Mutational analysis of a nanobody against a DUF6630 domain-containing protein

The target, a DUF6630 domain-containing protein from Micrococcales or possibly one domain of it, has the sequence: MTTSSERTDRTDDWERLCSLLEPDPEVWRSVQRTLDASSLDTDPWAALLDALDESGAIACLDTGDTGDLLVDAVTALPRIARAELATGRDVDLRAVVDVDDLTAAIAAARDVLAAVGLDLLALDEGDGDEECLPLVAVARDDVAEITALVGSLGRRLLPLA

The starting binder is a nanobody (VHH) of 126 residues: EVQLQASGGGLVQAGGSLRLSCAASGRTIDSGFMAWFRQAPGKEREFVTAIRLLSGSTSYTDSVKGRFTISRDNAKNTVYLEMNSLKPEDTAVYYCATFEGFFERGALLPSRYKYWGQGTQVTVSS

Predicted structure:
């Protein structure tokens, strides 16, 4: 049984999840505008995925993509750009470029990102684009909280090997 | 099922304007993308423009930026394409289509679109 307190926490949980995935407050404002302008039936998950993609915060990979396409997509993510600005150094994904297998390329990219306190997570879009693997870059310290929030909201992260 | 009806094509002189309409009926389309593609004789169908249905944000192929505007009317489930400063190379059959995904990368690809309207001919004379 869902209590009144749990329903209130779910609204706060969506906002917290959004901020953990992308801290630019304009992304959550975009989600709110979408939900306010749409019918009350709009799924907050759909609004979140839509807003994240619109903001450039999702690297959308197909199963046939290789390391060069992965690197192009990951280096374009706002969180990567912010990390490079903060340290004054590029996040060096050059070793990933030549990895042909996407699963291996993602594992290699995650190793590089770990050195700068970041990770990649895959969001489960549901029945949408079955060949797209939507990756988001997050702080490694936030992964446990993100995983717990996604689960409590009835969604899941896709496993990465 | 979603049914799409494209209309508004015609013959126009270079520099002229046209407004295309794409009316959707059947199931309500709440999210995803509605887009215009075009196909000139002897060429593959190409992306022209799309509108993201949840946010209303738009994207355009480079050759039409500044000349074409996509918009929509949610109350009528209709998407419009206003075409200004038309050139002979804009001559094509224009198709509207809908894609129910979340990601713009897929919205550029004709193969991702499940529902297509019948085309409407646009002819721009020199």
């Amino acid at each position: 049984m869902t209590t009144s307190s749990e329903r209130t926490d779910r609204t706060d949980d969506w906002e917290r999840l959004c901020s953990l995935l992308e801290p630019d407050p304009e992304v959550w404002r975009s989600v709110q505008r979408t939900l306010d302008a749409s019918s009350l039936d709009t799924d907050p998950w759909a609004a979140l995925l839509d807003a994240l993609d619109e903001s450039g915060a999702i690297a959308c990979l197909d199963t046939g993509d290789t390391g060069d396409l992965l690197v192009d997509a990951v280096t374009a993510l706002p969180r990567i750009a912010r990390a490079e600005l903060a340290t004054g150094r590029d996040v060096d994904l050059r070793a990933v470029v030549d990895v042909d297998d996407l699963t291996a390329a993602i594992a290699a990219a995650r190793d590089v990102l770990a050195a700068v306190g970041l990770d990649l997570l895959a969001l489960d879009e549901g029945d949408g684009d079955e060949e797209c693997l939507p990756l988001v870059a997050v702080a490694r310290d936030d992964v446990a909280e993100i995983t717990a929030l996604v689960g409590s909201l009835g969604r899941r992260l896709l496993p990465l090997a | 099922e979603v049914q799409l009806q494209a209309s508004g094509g015609g013959l126009v002189q270079a520099g002229g304007s046209l407004r295309l309409s794409c009316a959707a009926s059947g199931r309500t389309i709440d999210s995803g993308f509605m887009a215009w593609f075009r196909q000139a004789p002897g060429k593959e169908r190409e992306f022209v423009t799309a509108i993201r249905l949840l946010s209303g944000s738009t994207s355009y192929t480079d050759s039409v930026k500044g000349r074409f505007t996509i918009s929509r009317d949610n109350a009528k489930n209709t998407v419009y394409l206003e075409m200004n400063s038309l050139k002979p190379e804009d001559t094509a059959v224009y198709y509207c289509a809908t894609f129910e995904g979340f990601f713009e990368r897929g919205a550029l690809l004709p193969s991702r679109y499940k529902y297509w309207g019948q085309g409407t001919q646009v002819t721009v004379s020199s």

Numbering runs sequentially along each chain and follows no antibody scheme. All structures and binding outcomes are computed predictions, untested by experiment.

The site is strongly acidic. On the target, a helical face carrying Ala46, Leu49, Asp50, Asp53 and Glu54 adjoins strands and loops that include Ile58, Cys60, Asp62, Asp65, Glu125, Cys132 and Pro134. The starting nanobody meets the helical acids with CDR2, while CDR3 spans both regions with aromatic and basic side chains. Each trial mutates the current lead, the best design so far, and is compared with it. Mutated positions always belong to the binder.

Trial 1. Ser55→Asp/Ser57→Phe replaces CDR2 serines that each form a hydrogen bond with target Glu54. The pair appears to impair predicted binding severely. No reliable bound arrangement emerges, so new contacts cannot be assigned. Repulsion between Asp55 and target Glu54 is a plausible cause, although the bulk of Phe57 may also contribute.

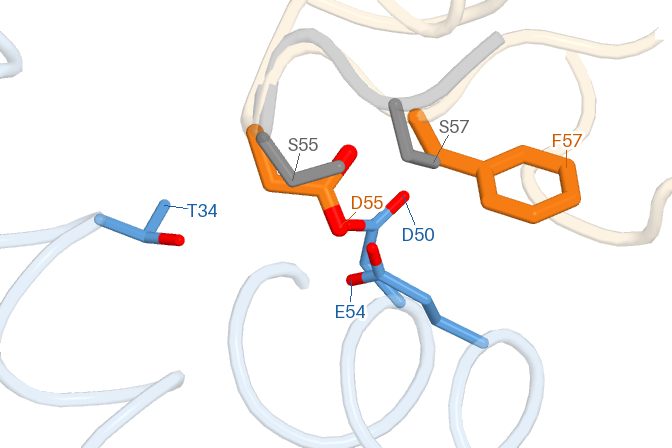
Ser55→Asp/Ser57→Phe laid onto the earlier design's pose near target Thr34, Asp50 and Glu54, with old side chains gray, new ones orange and target residues blue. Here and below, any dashes link polar atoms that lie close in one sampled model; the discussion ignores those that don't recur across predictions.

Trial 2. Phe102→Ile/Phe103→Ile removes neighbouring rings from CDR3. Phe102 rests on target Ala46, Leu49 and Glu125, and Phe103 lies among target Asp53, Ile58, Cys60, Glu125, Cys132 and Pro134. Binding is expected to decrease relative to the current lead. Ile102 exchanges target Glu125 for Asp50, while Ile103 reaches only target Asp53, Cys60 and Cys132. Isoleucine probably fills the hollow around position 103 less well, though the effects of the mutations cannot be separated.

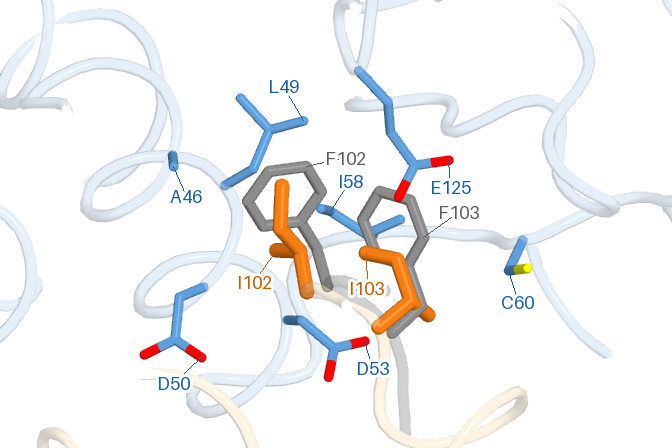
Phe102→Ile/Phe103→Ile among target Ala46, Leu49, Asp50, Asp53, Ile58, Cys60 and Glu125.

Trial 3. Ser55→Thr/Phe102→Ile alters a serine bonded to target Glu54 and the ring lying on target Ala46, Leu49 and Glu125. This variant is predicted to be a much weaker binder than the current lead. Thr55 keeps the hydrogen bond, and Ile102 retains the ring's partners, adding target Asp50 and a backbone hydrogen bond to target Glu131. Elsewhere, binder Leu54 leaves target Thr34, and binder Arg112 loses its salt bridge to target Asp62. These modest shifts do not readily explain so large a loss.

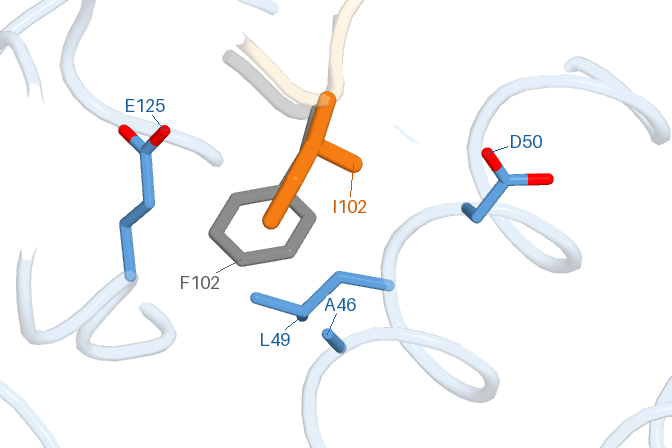
Phe102→Ile beside target Ala46, Leu49, Asp50 and Glu125.

Trial 4. Leu54→Tyr/Phe103→Arg changes a CDR2 leucine touching target Thr34 and Asp50, and the ring seated among target Ile58, Cys60, Pro134 and their neighbours. With these mutations in place, the binder is predicted to fall far below the current lead. It can no longer be placed on the target with confidence. Burying a charge in the partly apolar hollow may be costly even on an acidic target, and Tyr54 could add crowding.

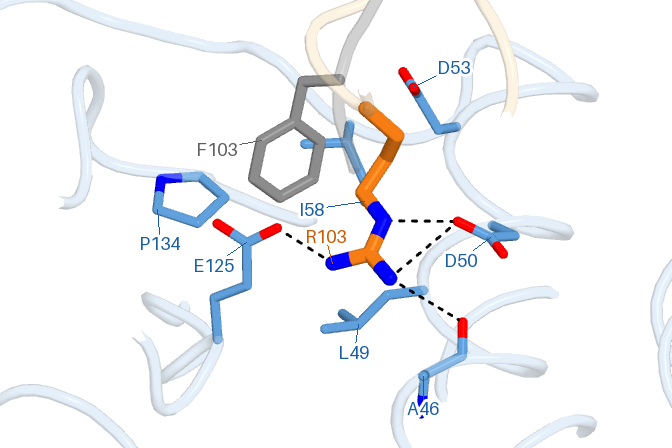
Phe103→Arg with target residues including Leu49, Asp53, Ile58, Glu125 and Pro134.

Trial 5. Ser31→Ile/Phe99→Lys changes residues in CDR1 and CDR3, neither of which touches the target consistently. The binding prediction is a gain, and the variant becomes the current lead. Ile31 lies against target Thr42, Ala46 and Asp50, while Lys99 forms a salt bridge with target Glu131. Added apolar contact and a complementary charge probably extend the interface, although either could account for most of the gain.

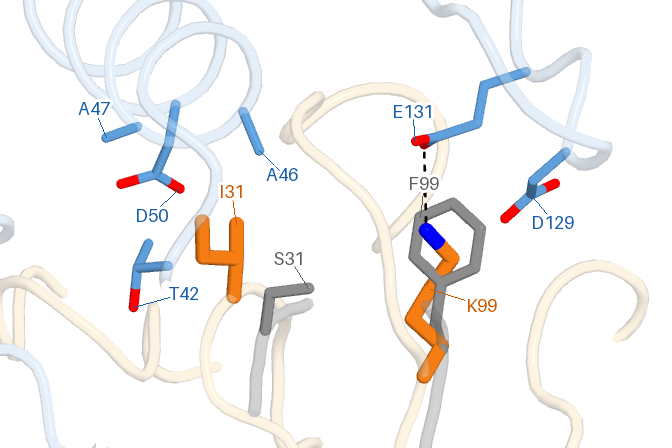
Ser31→Ile/Phe99→Lys with target Thr42, Ala46, Ala47, Asp50, Asp129 and Glu131.

Trial 6. Ile31→Trp/Ser57→Arg enlarges the isoleucine on target Thr42, Ala46 and Asp50, and a serine bonded to target Glu54. The binder bearing them underperforms the current lead in the prediction. Trp31 loses target Asp50, and Arg57 touches target Glu54 without a hydrogen bond or salt bridge. Binder Arg52 also loses its hydrogen bond to the backbone of target Asp50, suggesting that the larger side chains disturb the fit along the helix.

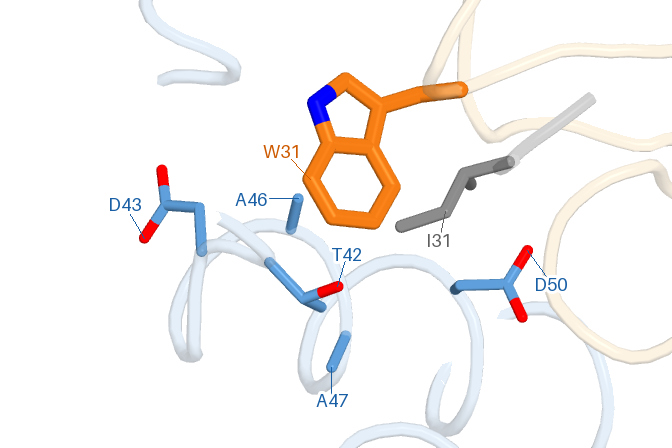
Ile31→Trp beside target Thr42, Asp43, Ala46, Ala47 and Asp50.

Trial 7. Phe102→Ala/Arg112→Lys removes the ring on target Ala46, Leu49, Asp50 and Glu125, and replaces a CDR3 arginine that engages target Asp62 and the backbone of target Glu131. The pair appears to weaken modelled binding greatly. The nanobody adopts a different pose, with Ala102 at target Asp53 and Cys60, and Lys112 paired with target Glu54. Alanine may be too small to support the original arrangement, or lysine may fail to reproduce the bonding of arginine.

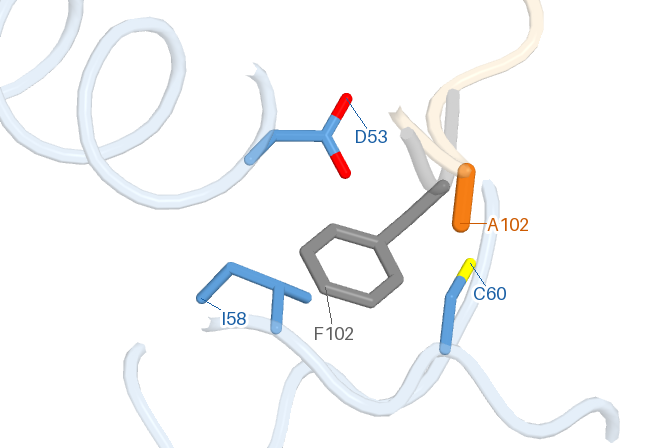
Phe102→Ala near target Asp53, Ile58 and Cys60, with the old binder laid onto the new pose.

Trial 8. Ser55→Lys/Arg105→Trp replaces a serine bonded to target Glu54 and a CDR3 arginine that pairs with target Asp62 and Asp65 and bonds to the backbone of target Cys60. Binding is expected to decrease sharply relative to the current lead. Lys55 gains salt bridges to target Asp50 and Glu54 and a hydrogen bond to target Ser30, whereas Trp105 merely lies against target Cys60, Asp62 and Cys132. The neutral ring probably cannot substitute for arginine at this acidic patch. Binder Arg52 again loses its bond to the target backbone, so Lys55 may carry a cost too.

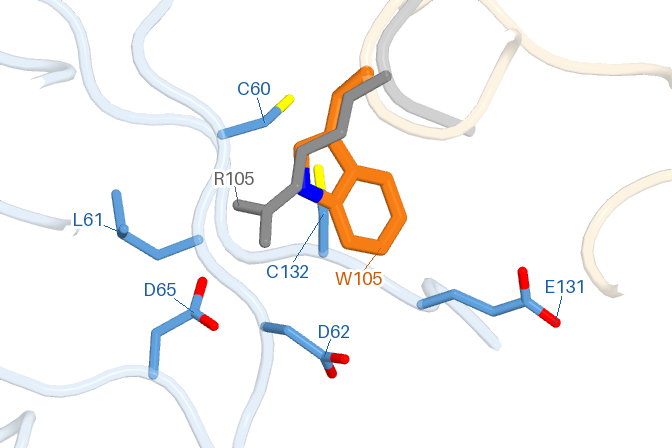
Arg105→Trp with target Cys60, Leu61, Asp62, Asp65, Glu131 and Cys132.

Trial 9. Arg52→Tyr/Ser57→Arg moves a positive charge along CDR2, where Arg52 forms salt bridges with target Asp50 and Asp53, and Ser57 bonds to target Glu54. The variant is predicted to be a far weaker binder. Tyr52 touches only target Asp50, Arg57 takes over the salt bridges, and binder Ser55 switches from target Glu54 to Asp50. Binder Glu100 also comes close to the like charge of target Asp129. Reaching the same acids from another position seems to pull the interface out of register.

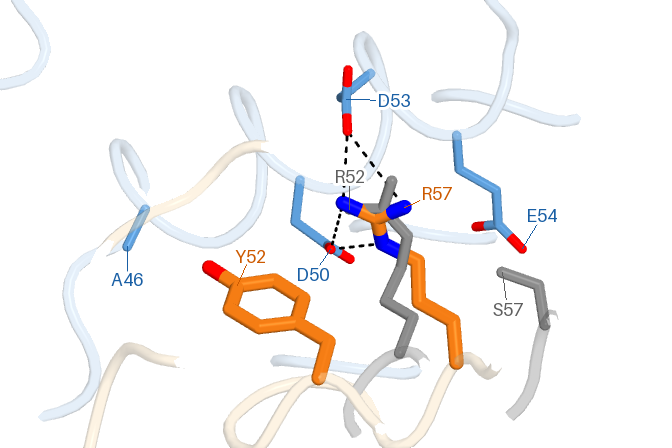
Arg52→Tyr/Ser57→Arg beside target Ala46, Asp50, Asp53 and Glu54.

Trial 10. Asp30→Asn/Phe102→Val neutralises a CDR1 residue that only grazes target Leu40 and Thr42, and shrinks the side chain on target Ala46, Leu49, Asp50 and Glu125. With both in place, the binder is predicted to outperform the current lead, which it replaces. Asn30 forms a hydrogen bond with target Thr42, and Val102 keeps contact with target Leu49 and Asp50. The new bond and the removal of a negative charge near an acidic surface may help, while valine may preserve the packing that matters.

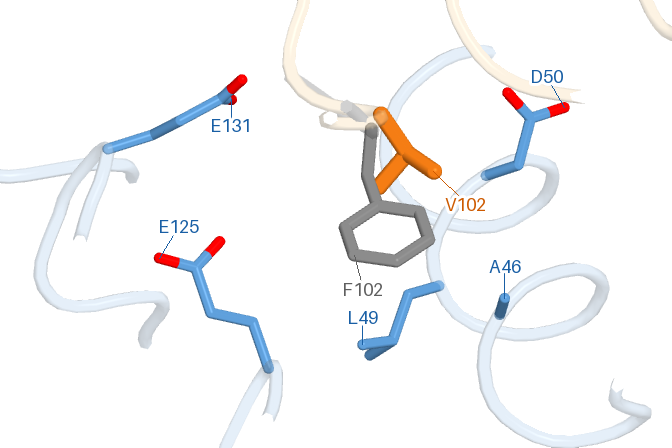
Phe102→Val with target Ala46, Leu49, Asp50, Glu125 and Glu131.

Trial 11. Arg52→Pro/Lys99→Tyr removes the arginine paired with target Asp50 and Asp53 and the lysine paired with target Glu131. The binding prediction is a large loss. The model finds no dependable placement for the nanobody. Losing positive charge from both CDR2 and CDR3 is a likely reason, and proline may additionally distort the CDR2 backbone.

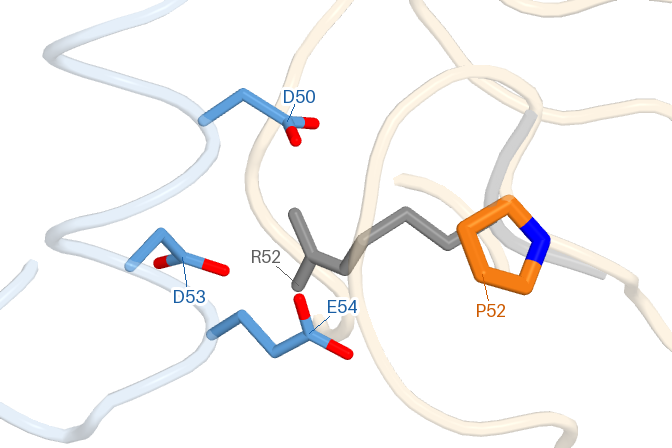
Arg52→Pro laid onto the earlier design's pose near target Asp50, Asp53 and Glu54.

Trial 12. Asn30→Tyr/Gly101→Arg replaces the asparagine bonded to target Thr42 and a CDR3 glycine in marginal contact with target Glu131. The binder bearing them underperforms the current lead in modelled binding. Tyr30 rests on target Leu40, while Arg101 touches target Glu131 and forms salt bridges with target Asp127 and Asp129. These additions may not repay the lost hydrogen bond at position 30 or the backbone freedom that glycine provides.

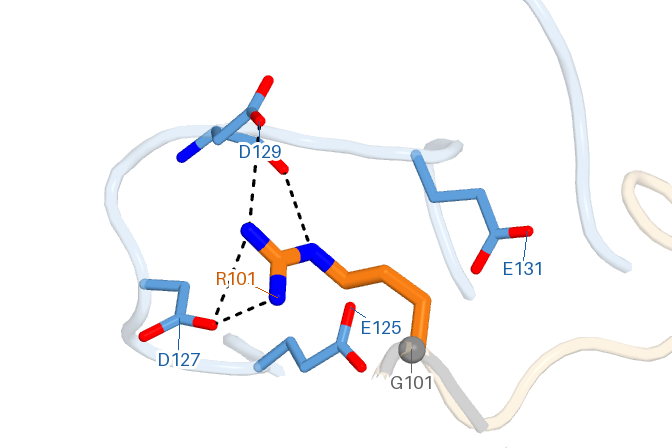
Gly101→Arg beside target Glu125, Asp127, Asp129 and Glu131.

Trial 13. Thr28→Val/Ser55→Arg changes a CDR1 threonine lying on target Leu40 and a serine bonded to target Glu54. The pair appears to impair predicted binding heavily. The nanobody settles into another pose, in which Val28 has no lasting contact and Arg55 pairs with target Asp62 and Asp65. A long cation may fit poorly in the serine's place and find a competing acidic patch, although a contribution from Val28 cannot be excluded.

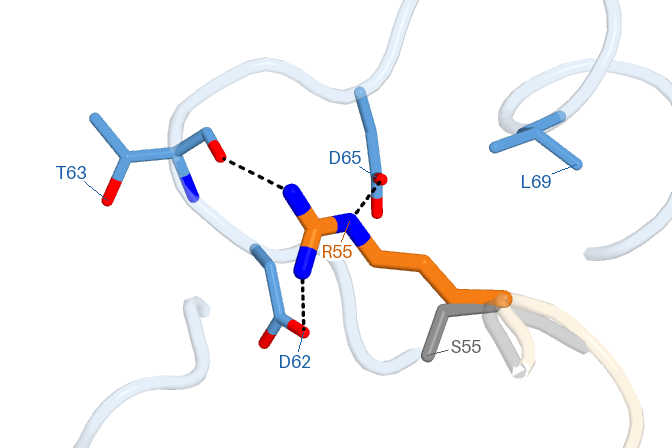
Ser55→Arg near target Asp62, Thr63, Asp65 and Leu69, with the old binder laid onto the new pose.

Trial 14. Ser57→Asp/Gly101→Tyr replaces the other serine bonded to target Glu54 and the glycine that brushes target Glu131. Binding is expected to decrease relative to the current lead. Tyr101 meets target Glu125, Glu130 and Cys132, but Asp57 sets a negative charge beside target Glu54, and binder Phe103 loses its packing and backbone hydrogen bond with target Glu131. Repulsion and a rearranged CDR3 plausibly outweigh the new contacts.

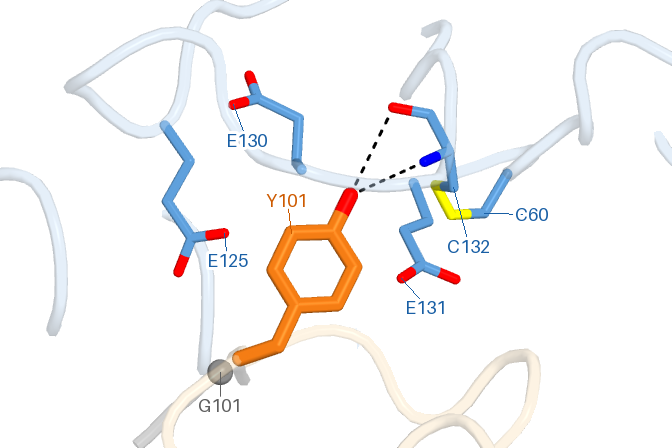
Gly101→Tyr with target Cys60, Glu125, Glu130, Glu131 and Cys132.

Trial 15. Ile31→Ser/Val102→Phe restores starting residues where isoleucine now touches target Ala46 and valine touches target Leu49 and Asp50. The variant is predicted to be a much weaker binder than the current lead. Ser31 makes no stable contact, while Phe102 adds target Ala46 and Glu125 and a backbone hydrogen bond to target Glu131. Together with trials 5 and 10, this suggests a preference for apolar contact at 31, for valine over phenylalanine at 102, or for both.

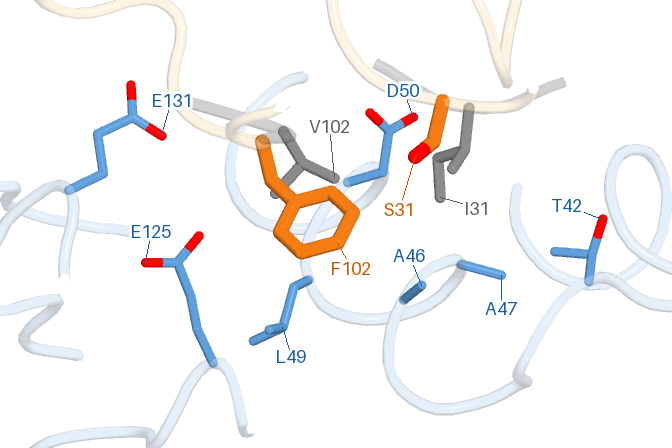
Ile31→Ser/Val102→Phe with target residues including Thr42, Ala46, Leu49, Asp50 and Glu125.

Trial 16. Ile31→Met/Ser57→Gly changes the residue on target Ala46 and removes a hydroxyl bonded to target Glu54. With these in place, the binder is predicted to roughly match the current lead, which is retained. Met31 keeps the contact with target Ala46, and Gly57 scarcely reaches target Glu54. Unless opposing effects cancel, methionine can stand in for isoleucine and the hydrogen bond at position 57 is dispensable.

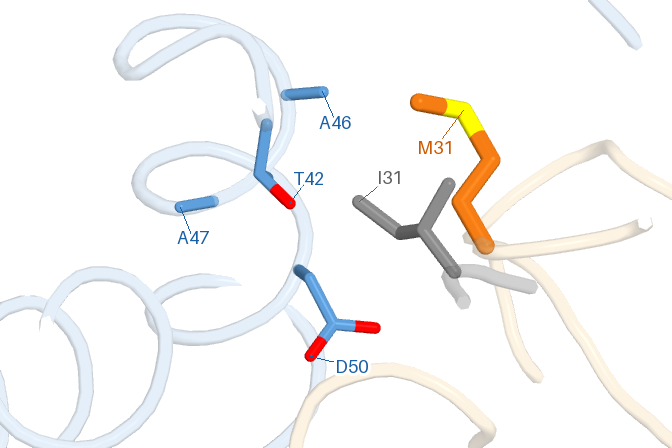
Ile31→Met beside target Thr42, Ala46, Ala47 and Asp50.

Trial 17. Ser57→Leu/Gly106→Tyr replaces that same serine at target Glu54 and a CDR3 glycine with no persistent target contact. The binding prediction is a gain, and the variant becomes the current lead. Leu57 lies against target Glu54, which gains a salt bridge from binder Arg52. Tyr106 covers target Cys60, Asp62, Glu131 and Cys132, with hydrogen bonds to target Asp62 and the backbone of target Glu131. Its ring and hydroxyl seem well suited to this mixed surface, although Leu57 may share the credit.

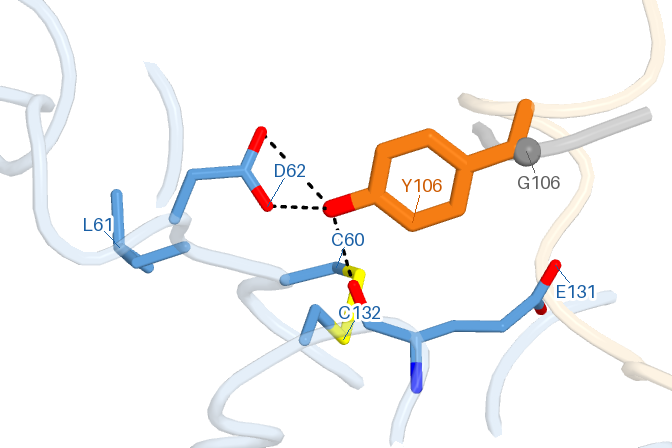
Gly106→Tyr with target Cys60, Leu61, Asp62, Glu131 and Cys132.

The best design overall carries Asp30→Asn/Ser31→Ile/Ser57→Leu/Phe99→Lys/Phe102→Val/Gly106→Tyr, from trials 5, 10 and 17. Its interface is modelled with confidence, and it is predicted to bind far better than the starting nanobody.

Its sequence is: EVQLQASGGGLVQAGGSLRLSCAASGRTINIGFMAWFRQAPGKEREFVTAIRLLSGLTSYTDSVKGRFTISRDNAKNTVYLEMNSLKPEDTAVYYCATKEGVFERYALLPSRYKYWGQGTQVTVSS

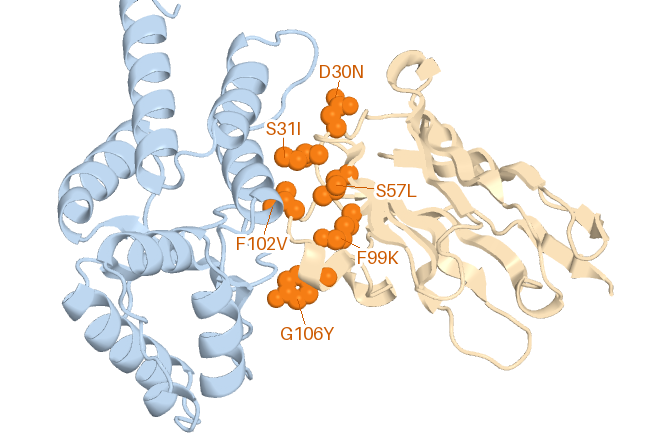
The whole final complex, with the target pale blue, the binder pale orange and side chains that differ from the start shown as orange spheres.

Because every trial pairs mutations, the preferences of individual positions remain inferences. The predictions favor an apolar centre in CDR3, with Phe103 filling the hollow at target Ile58, Cys60, Cys132 and Pro134, and a compact Val102 against target Leu49. Around it they favor precisely placed cations: Arg52 at target Asp50, Asp53 and Glu54, Arg105 at target Asp62 and Asp65, and Lys99 at target Glu131. At the margins they favor isoleucine or methionine at 31, neutral asparagine at 30, and a tyrosine at 106 that both packs and forms hydrogen bonds. Position 55 fares best as a small serine bonded to target Glu54, since every variant that changes it is predicted to bind far worse, whereas 57 accepts serine, glycine or leucine.

The predictions disfavor acids beside target Glu54, replacement of binder Arg52, Phe103 or Arg105, alanine or isoleucine at 102, tryptophan at 31, and large residues at 101. Variants with added cations at 55, 57, 101 or 103 also fare worse, so on this acidic target positive charge appears useful only where it fits the existing pose.